Design review of a minibinder against a Nocardioides ECF sigma factor

An arginine flanked by exposed valine and leucine side chains was the most distinctive residue of this site, placing a positive charge beside a nonpolar helix face. The target was an RNA polymerase sigma-70 factor of the ECF subfamily from Nocardioides, possibly just one domain of it.

Target sequence: MKIAERASTLYDAAGVEAYGLAVAVTGDPARAEQALVQGLRRVVGERGPSSPADDGLRLMAAVCDVLVDGDPARRSIVASLLMTRLAFCRTDAAAILGVGSREVVELVVAGLRDVQELRRSA

Starting binder sequence: SKKERREVFKQALEFSDEQKDRLEDFAEEYLDLSPDEQKEFIKKLENGDDDFVKLVGKVLAVLSAD

Co-folded model of the target and the binder:
């Protein structure tokens, strides 16, 4: 009950955005769903203050971590999608990825080639 | 703003492969600069005569903003 309500709150905060990013990265709705579910499971168990903005960043970070953990080359693609498609600022993108703001710039620029391909697919 | 960031990156996504190579070169140069030098670098690009270079300046400005 309490866990199910927590998962629903997390999904409402950023679930659609995280799923959309996962689809764009994996190209496979089933793998994107698995990444979202894994991200939700990670965040549901976390302690700390809860707000819609914090919940959104936490879920996005967990989903991105799942995606990159399986394929580190995805980091540049994920960084680019965060700033282009989802329009996060540099500071939030850095926090989501767990990298420095300097590295975000490198990653976003490098990933623009692959994001354009995904843009055409959408 | 999110809308403003989207518009800048939408234009950057239309860059040719050669233009994306050039953007990467600009970003590497930018990253080697101190914060004050980075601000001046962006201003120089945004005030340039070349539409591509001006847009690179806007991309780096958006990437540098909090």
């Amino acid at each position: 009950m309490k866990i199910a309500e927590r998962a629903s709150t997390l999904y409402d905060a950023a679930g659609v955005e995280a799923y959309g990013l996962a689809v764009a990265v994996t190209g496979d709705p089933a793998r994107a769903e698995q990444a979202l579910v894994q991200g939700l499971r990670r965040v549901v168990g976390e302690r700390g203050p809860s707000s819609p903005a914090d919940d959104g960043l936490r879920l996005m970070a967990a989903v991105c971590d799942v995606l990159v953990d399986g394929d580190p080359a995805r980091r540049s693609i994920v960084a680019s999608l965060l700033m282009t498609r989802l329009a996060f600022c540099r500071t939030d993108a850095a926090a989501i990825l767990g990298v420095g703001s300097r590295e975000v710039v490198e990653l976003v620029v490098a990933g623009l080639r692959d994001v354009q391909e995904l843009r055409r697919s959408a | 703003s999110k809308k403003e960031r989207r518009e800048v990156f939408k234009q950057a996504l239309e860059f040719s492969d050669e233009q994306k190579d050039r953007l990467e070169d600009f970003a590497e140069e930018y990253l080697d600069l101190s914060p004050d030098e980075q601000k001046e670098f962006i201003k120089k690009l945004e005030n340039g005569d070349d539409d591509f270079v001006k847009l690179v300046g806007k991309v780096l400005a958006v990437l540098s903003a909090d």

Every structure and effect on binding described here came from computation, not experiment.

That arginine, target R113, paired with D21 and E24 on helix 2 of the 66-residue binder. Helix 1 lay across the target from A87 to R119, while helix 4 and the tail reached M83 and R90. Below, residues numbered up to 66 belong to the binder and higher numbers to the target. Each variant was made from, and compared with, the best design at that point, called the template.

1. R5Q/K43E changed a helix 1 arginine that hydrogen-bonded to the backbone of target A87 and rested on C89, along with a helix 3 lysine that had no lasting target contact. The pair was predicted to improve binding greatly and became the template. Q5 lay against A87 and hydrogen-bonded to the backbones of M83 and F88. Its shorter, neutral amide probably suited these backbone groups, although its effect was not separated from that of K43E.

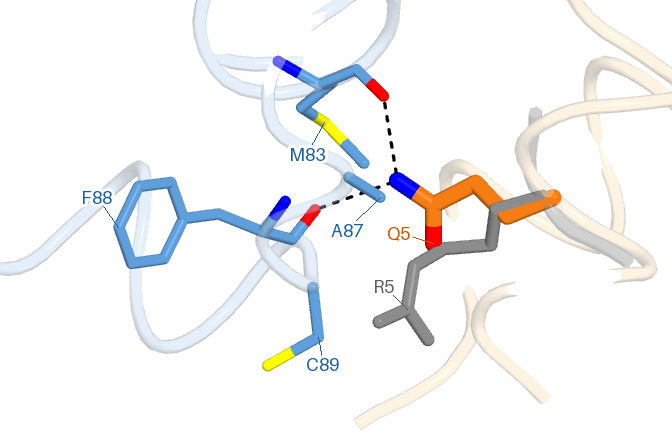
R5Q, with the old side chain in gray, the new one in orange and target M83, A87, F88 and C89 in blue. Here and below, any dashes link polar atoms that lie close in one sampled model; some don't hold up in repeat predictions, and the text doesn't count them.

2. K2Y/R6K/L13D altered helix 1, where K2 and R6 touched target A87 and L13 nestled against L112, V115 and R119. The combination was predicted to impair binding severely. Y2 and K6 still reached A87. D13 kept a backbone hydrogen bond with Q116 and formed a salt bridge with R119, but lost the leucine's packing. The ion pair was probably poor compensation for leaving a nonpolar patch uncovered.

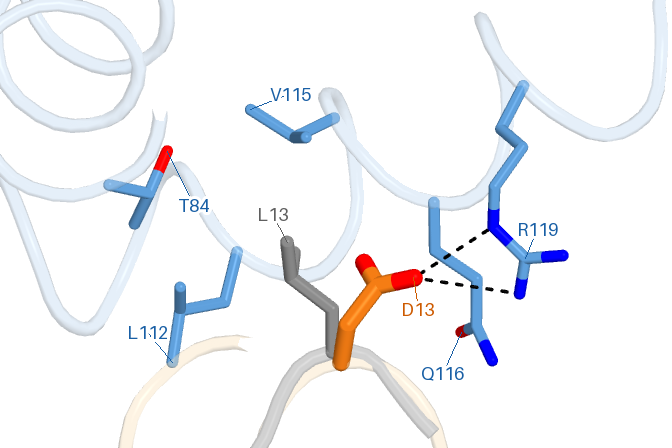
L13D beside target L112, V115, Q116 and R119.

3. R6E reversed the charge of a helix 1 residue resting on target A87. Predicted binding was essentially unchanged, and the template kept R6. E6 made the same contact, suggesting that charge mattered little here.

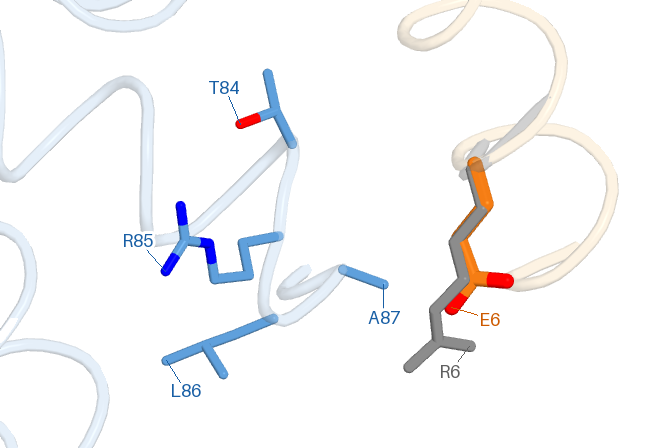
R6E near target T84, R85, L86 and A87.

4. K54R exchanged one basic residue for another at a helix 4 position with no persistent target contact. It was predicted to impair binding sharply. The variant could not be placed reliably on the target, and the contacts offered no explanation.

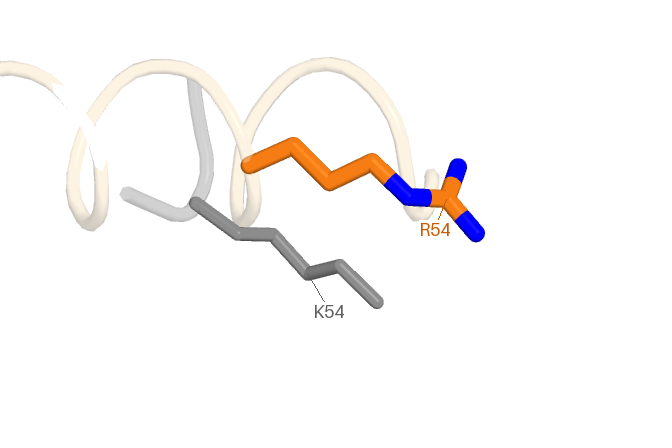
K54R, overlaid on the template's pose, with no target residue close enough to draw.

5. E24L replaced the helix 2 glutamate that leaned on target V109 and formed a salt bridge with R113. This mutation was predicted to impair binding. L24 retained the V109 contact, and binder L13 gained packing against Q116, but the salt bridge was gone. Glutamate apparently served both surfaces, its methylene groups meeting the valine and its carboxylate the arginine.

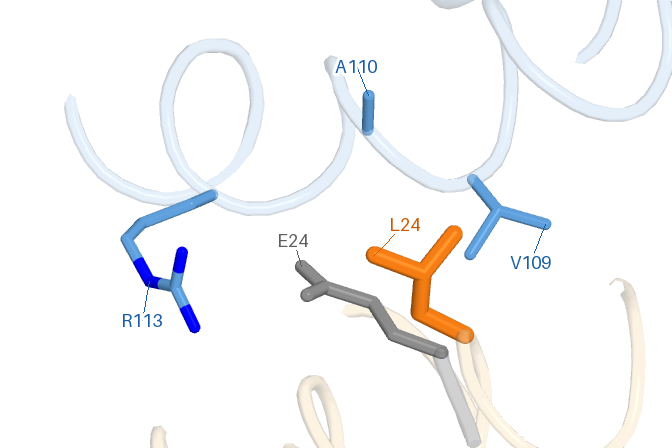
E24L with target V109, A110 and R113.

6. Q5N/F9Y/S64R shortened the backbone-binding glutamine, added a hydroxyl to the helix 1 ring seated among target M83, T84 and V108, and replaced a helix 4 serine that had a backbone hydrogen bond with R90. Together they were predicted to impair binding greatly. R64 kept its bond, but N5 disengaged, Y9 lost V108, and K2 and R6 left A87. A shorter amide and a more polar ring may both have unsettled helix 1.

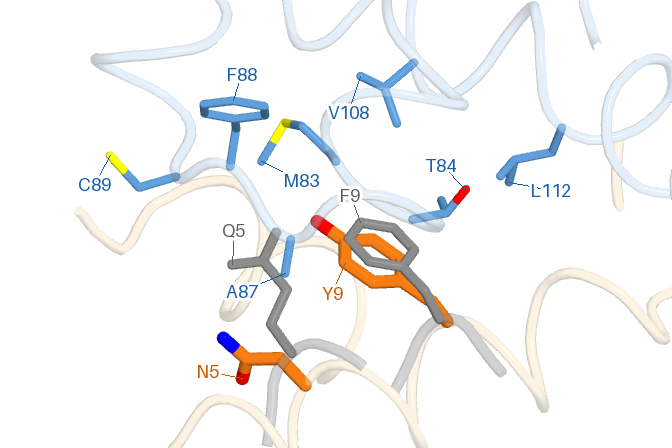
F9Y and Q5N among target M83, T84, A87, F88 and V108.

7. K10Y/A27V/S64W enlarged residues on helices 1, 2 and 4. K10 had only grazed target R119, as A27 had V109, while S64 made its backbone bond with R90. The set was predicted to impair binding heavily. No dependable pose emerged, so crowding was only a possibility and no single mutation could be blamed.

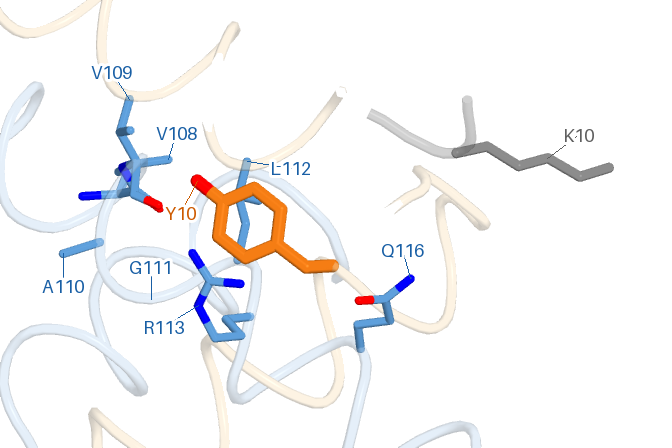
K10Y, overlaid on the template's pose, with target V109, L112, R113 and Q116.

8. K2Y/F9Y/D66Y put tyrosines in place of the lysine on target A87, the phenylalanine on M83, T84 and V108, and the terminal aspartate paired with R90. These changes were predicted to impair binding by a wide margin. Y2 stayed on A87, but Y66 traded the salt bridge for contact with C89. Y9 again missed V108, and Q5 lost its hydrogen bonds and packing. Either the lost ion pair or the disturbed helix 1 could have been responsible.

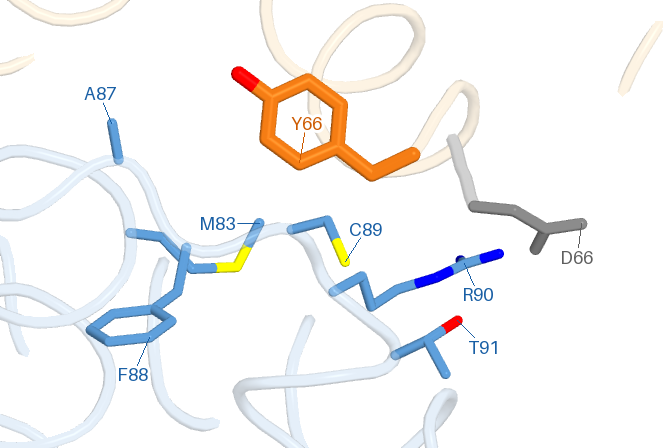
D66Y beside target F88, C89, R90 and T91.

9. E24A/L31D changed two helix 2 residues, the glutamate spanning target V109 and R113 and the leucine lying against R102, V105 and E106. The pair was predicted to impair binding strongly. A24 lost the salt bridge and scarcely reached V109. D31 kept a backbone hydrogen bond with R102 but gave up its packing and brought a negative charge near E106, while binder D32 lost its salt bridge with R102. Repulsion probably compounded the missing contacts.

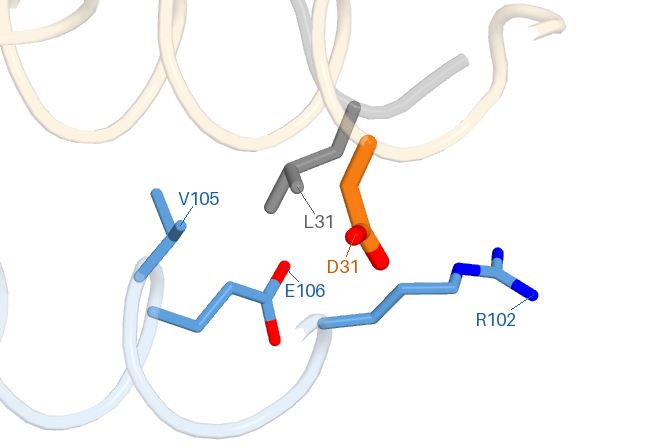
L31D with target R102, V105 and E106.

10. K3E/R6L/V62I changed a helix 1 lysine with no regular target partner, the arginine on target A87, and a helix 4 valine that brushed M83. The variant was predicted to improve binding, and all three mutations entered the template. L6 packed against R85 as well as A87, I62 lightly touched M83 and R90, and E3 remained free. Elsewhere, L13 packed against Q116 and A65 gained a backbone hydrogen bond with R90. Broader packing by leucine was a plausible contributor, though it was not tested alone.

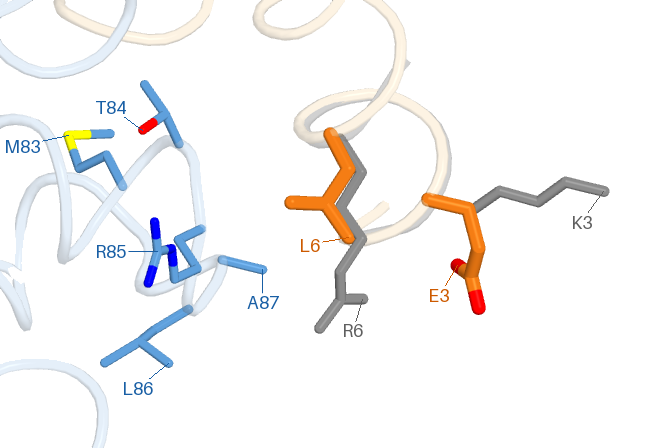
R6L and K3E, shown with target T84, R85, L86 and A87.

11. Q5F/D21F substituted aromatic rings for the glutamine bonded to target M83 and F88 and the helix 2 aspartate paired with R113. The substitutions were predicted to impair binding severely. F5 lay on M83 and A87, and F21 on R113, but neither could reproduce the polar bonds. K2 also lost A87, L6 lost R85 and F9 lost V108, suggesting that the added bulk displaced helix 1.

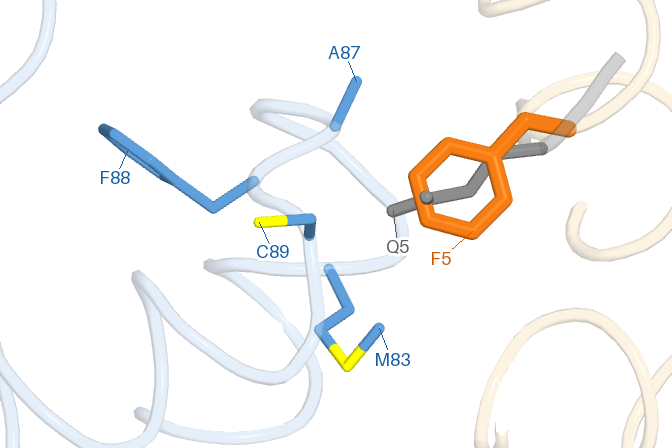
Q5F beside target M83, A87, F88 and C89.

12. E24D/L31V shortened the acid touching target V109 and R113 and the leucine touching R102, V105 and E106. This was predicted to impair binding greatly. D24 held the salt bridge but lost V109, while V31 lost E106 and the backbone bond with R102. Since each position kept its chemical character, reach and shape seemed to matter, though both replacements also favor helices less.

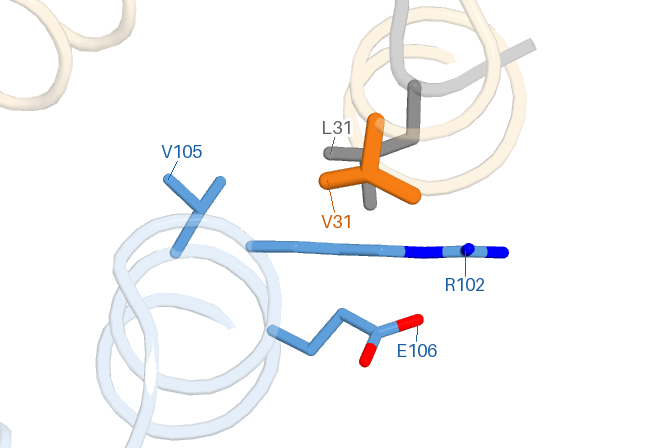
L31V near target R102, V105 and E106.

13. L31F placed a ring where leucine had met target R102, V105 and E106. On its own, it was predicted to impair binding sharply. The modelled complex was too uncertain to show why, though the ring may have been too bulky for this spot.

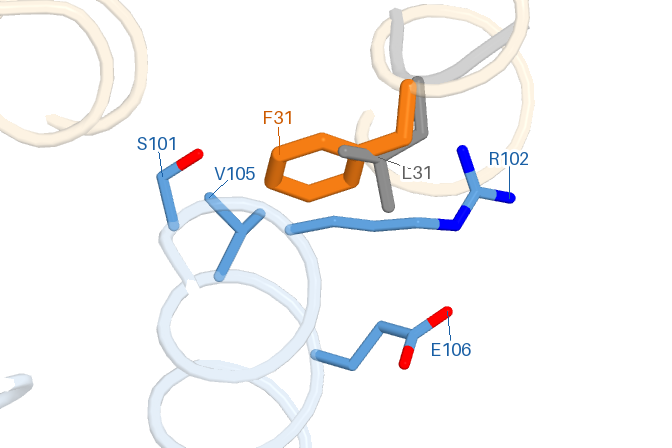
L31F, overlaid on the template's pose, with target S101, R102, V105 and E106.

14. F9I swapped the ring among target M83, T84 and V108 for a beta-branched side chain. The swap was predicted to impair binding strongly. I9 touched only T84, K2 and Q5 came off A87, and Q5 lost its bond to M83. The phenylalanine therefore appeared to help seat the neighboring turns of helix 1.

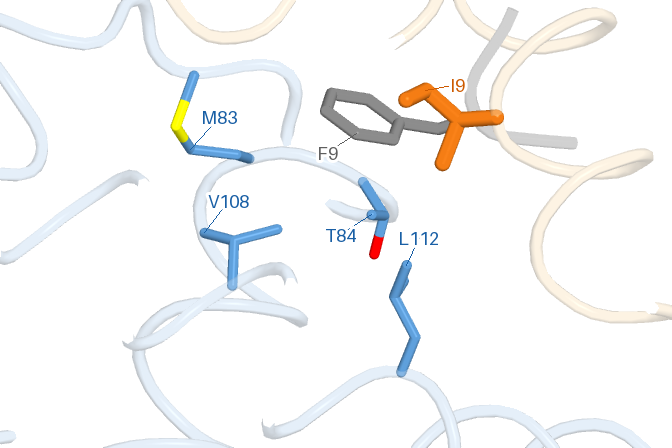
F9I among target M83, T84, V108 and L112.

15. F9L tried leucine in place of the same ring on target M83, T84 and V108. It was predicted to impair binding, though less than isoleucine had. L9 retained M83 and T84 but missed V108. L6 and L13 picked up T84 while losing their packing on R85 and Q116, respectively, and Q5 left A87. Leucine probably filled only part of the ring's space.

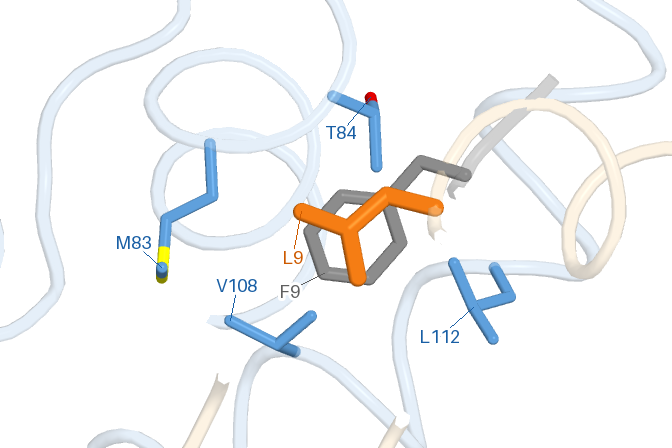
F9L among target M83, T84, V108 and L112.

16. K20L replaced a helix 2 lysine that lay along target L112, R113 and Q116 and hydrogen-bonded to Q116. The mutation was predicted to improve binding and was carried into the template. L20 kept L112 and R113 while giving up Q116. A nonpolar side chain likely suited L112 better, and removing a positive charge beside R113 may have helped outweigh the lost bond.

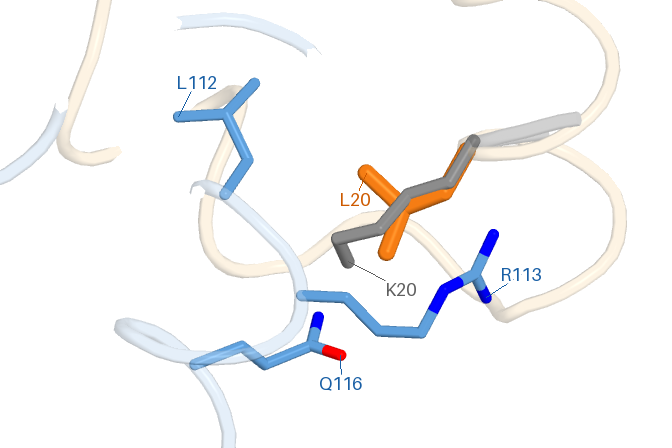
K20L with target L112, R113 and Q116.

17. L6K/L13F/D21A changed the leucine on target R85 and A87, the leucine on L112, V115, Q116 and R119, and the aspartate paired with R113. The three together were predicted to impair binding and were not kept. K6 lost R85, A21 lost contact with the target, and F13 exchanged L112 for T84. Binder F9 also shifted from V108 to L112. The cost could have come from this repacking, the missing salt bridge or the change at position 6.

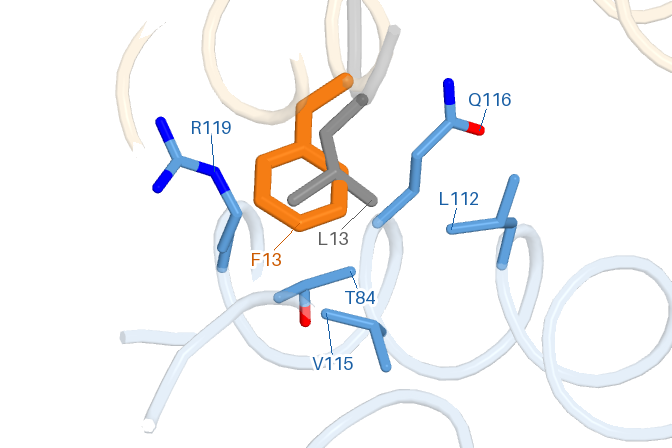
L13F beside target T84, L112, V115, Q116 and R119.

The best design was variant 16, carrying K3E/R5Q/R6L/K20L/K43E/V62I. These mutations were predicted to improve binding greatly over the start, and the interface was modelled with confidence.

Final binder sequence: SKEEQLEVFKQALEFSDEQLDRLEDFAEEYLDLSPDEQKEFIEKLENGDDDFVKLVGKVLAILSAD

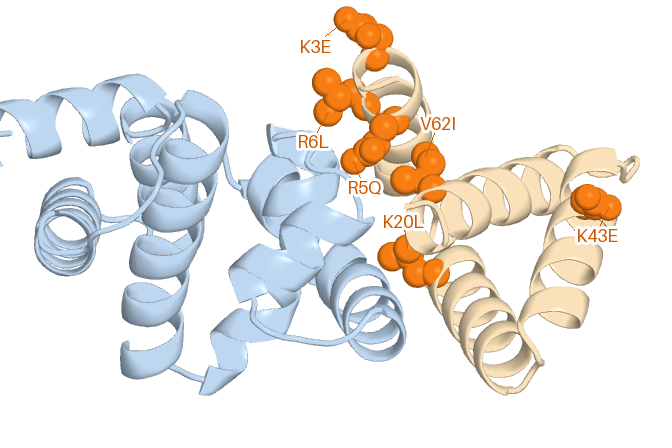
The whole final complex, with the target in pale blue, the binder in pale orange and side chains that differ from the start as orange spheres.

The predictions favored closely fitted nonpolar side chains bordered by specific polar contacts. On binder helix 1, that meant glutamine at 5 for the backbones of target M83 and F88, phenylalanine at 9 for M83, T84 and V108, and leucine at 13 for L112 and V115. The evidence was firmest at 9, where every replacement lost V108; positions 5 and 13 changed only alongside others. Position 6 tolerated charge reversal and held leucine in the best design.

On helix 2, they favored leucine at 20 against target L112, glutamate at 24 to span V109 and R113, and leucine at 31 against R102, V105 and E106. Acids met the target's arginines throughout the final model: E14 at R119, D17, D21 and E24 at R113, D32 at R102 and D66 at R90. Binder L23 on V109 and L63 on M83, V105 and V108 added packing but were never varied. The changes to avoid, by these predictions, were trading polar bonds at 5, 21, 24 or 66 for packing alone, putting acids at 13 or 31, and resizing the side chains at 9 or 31.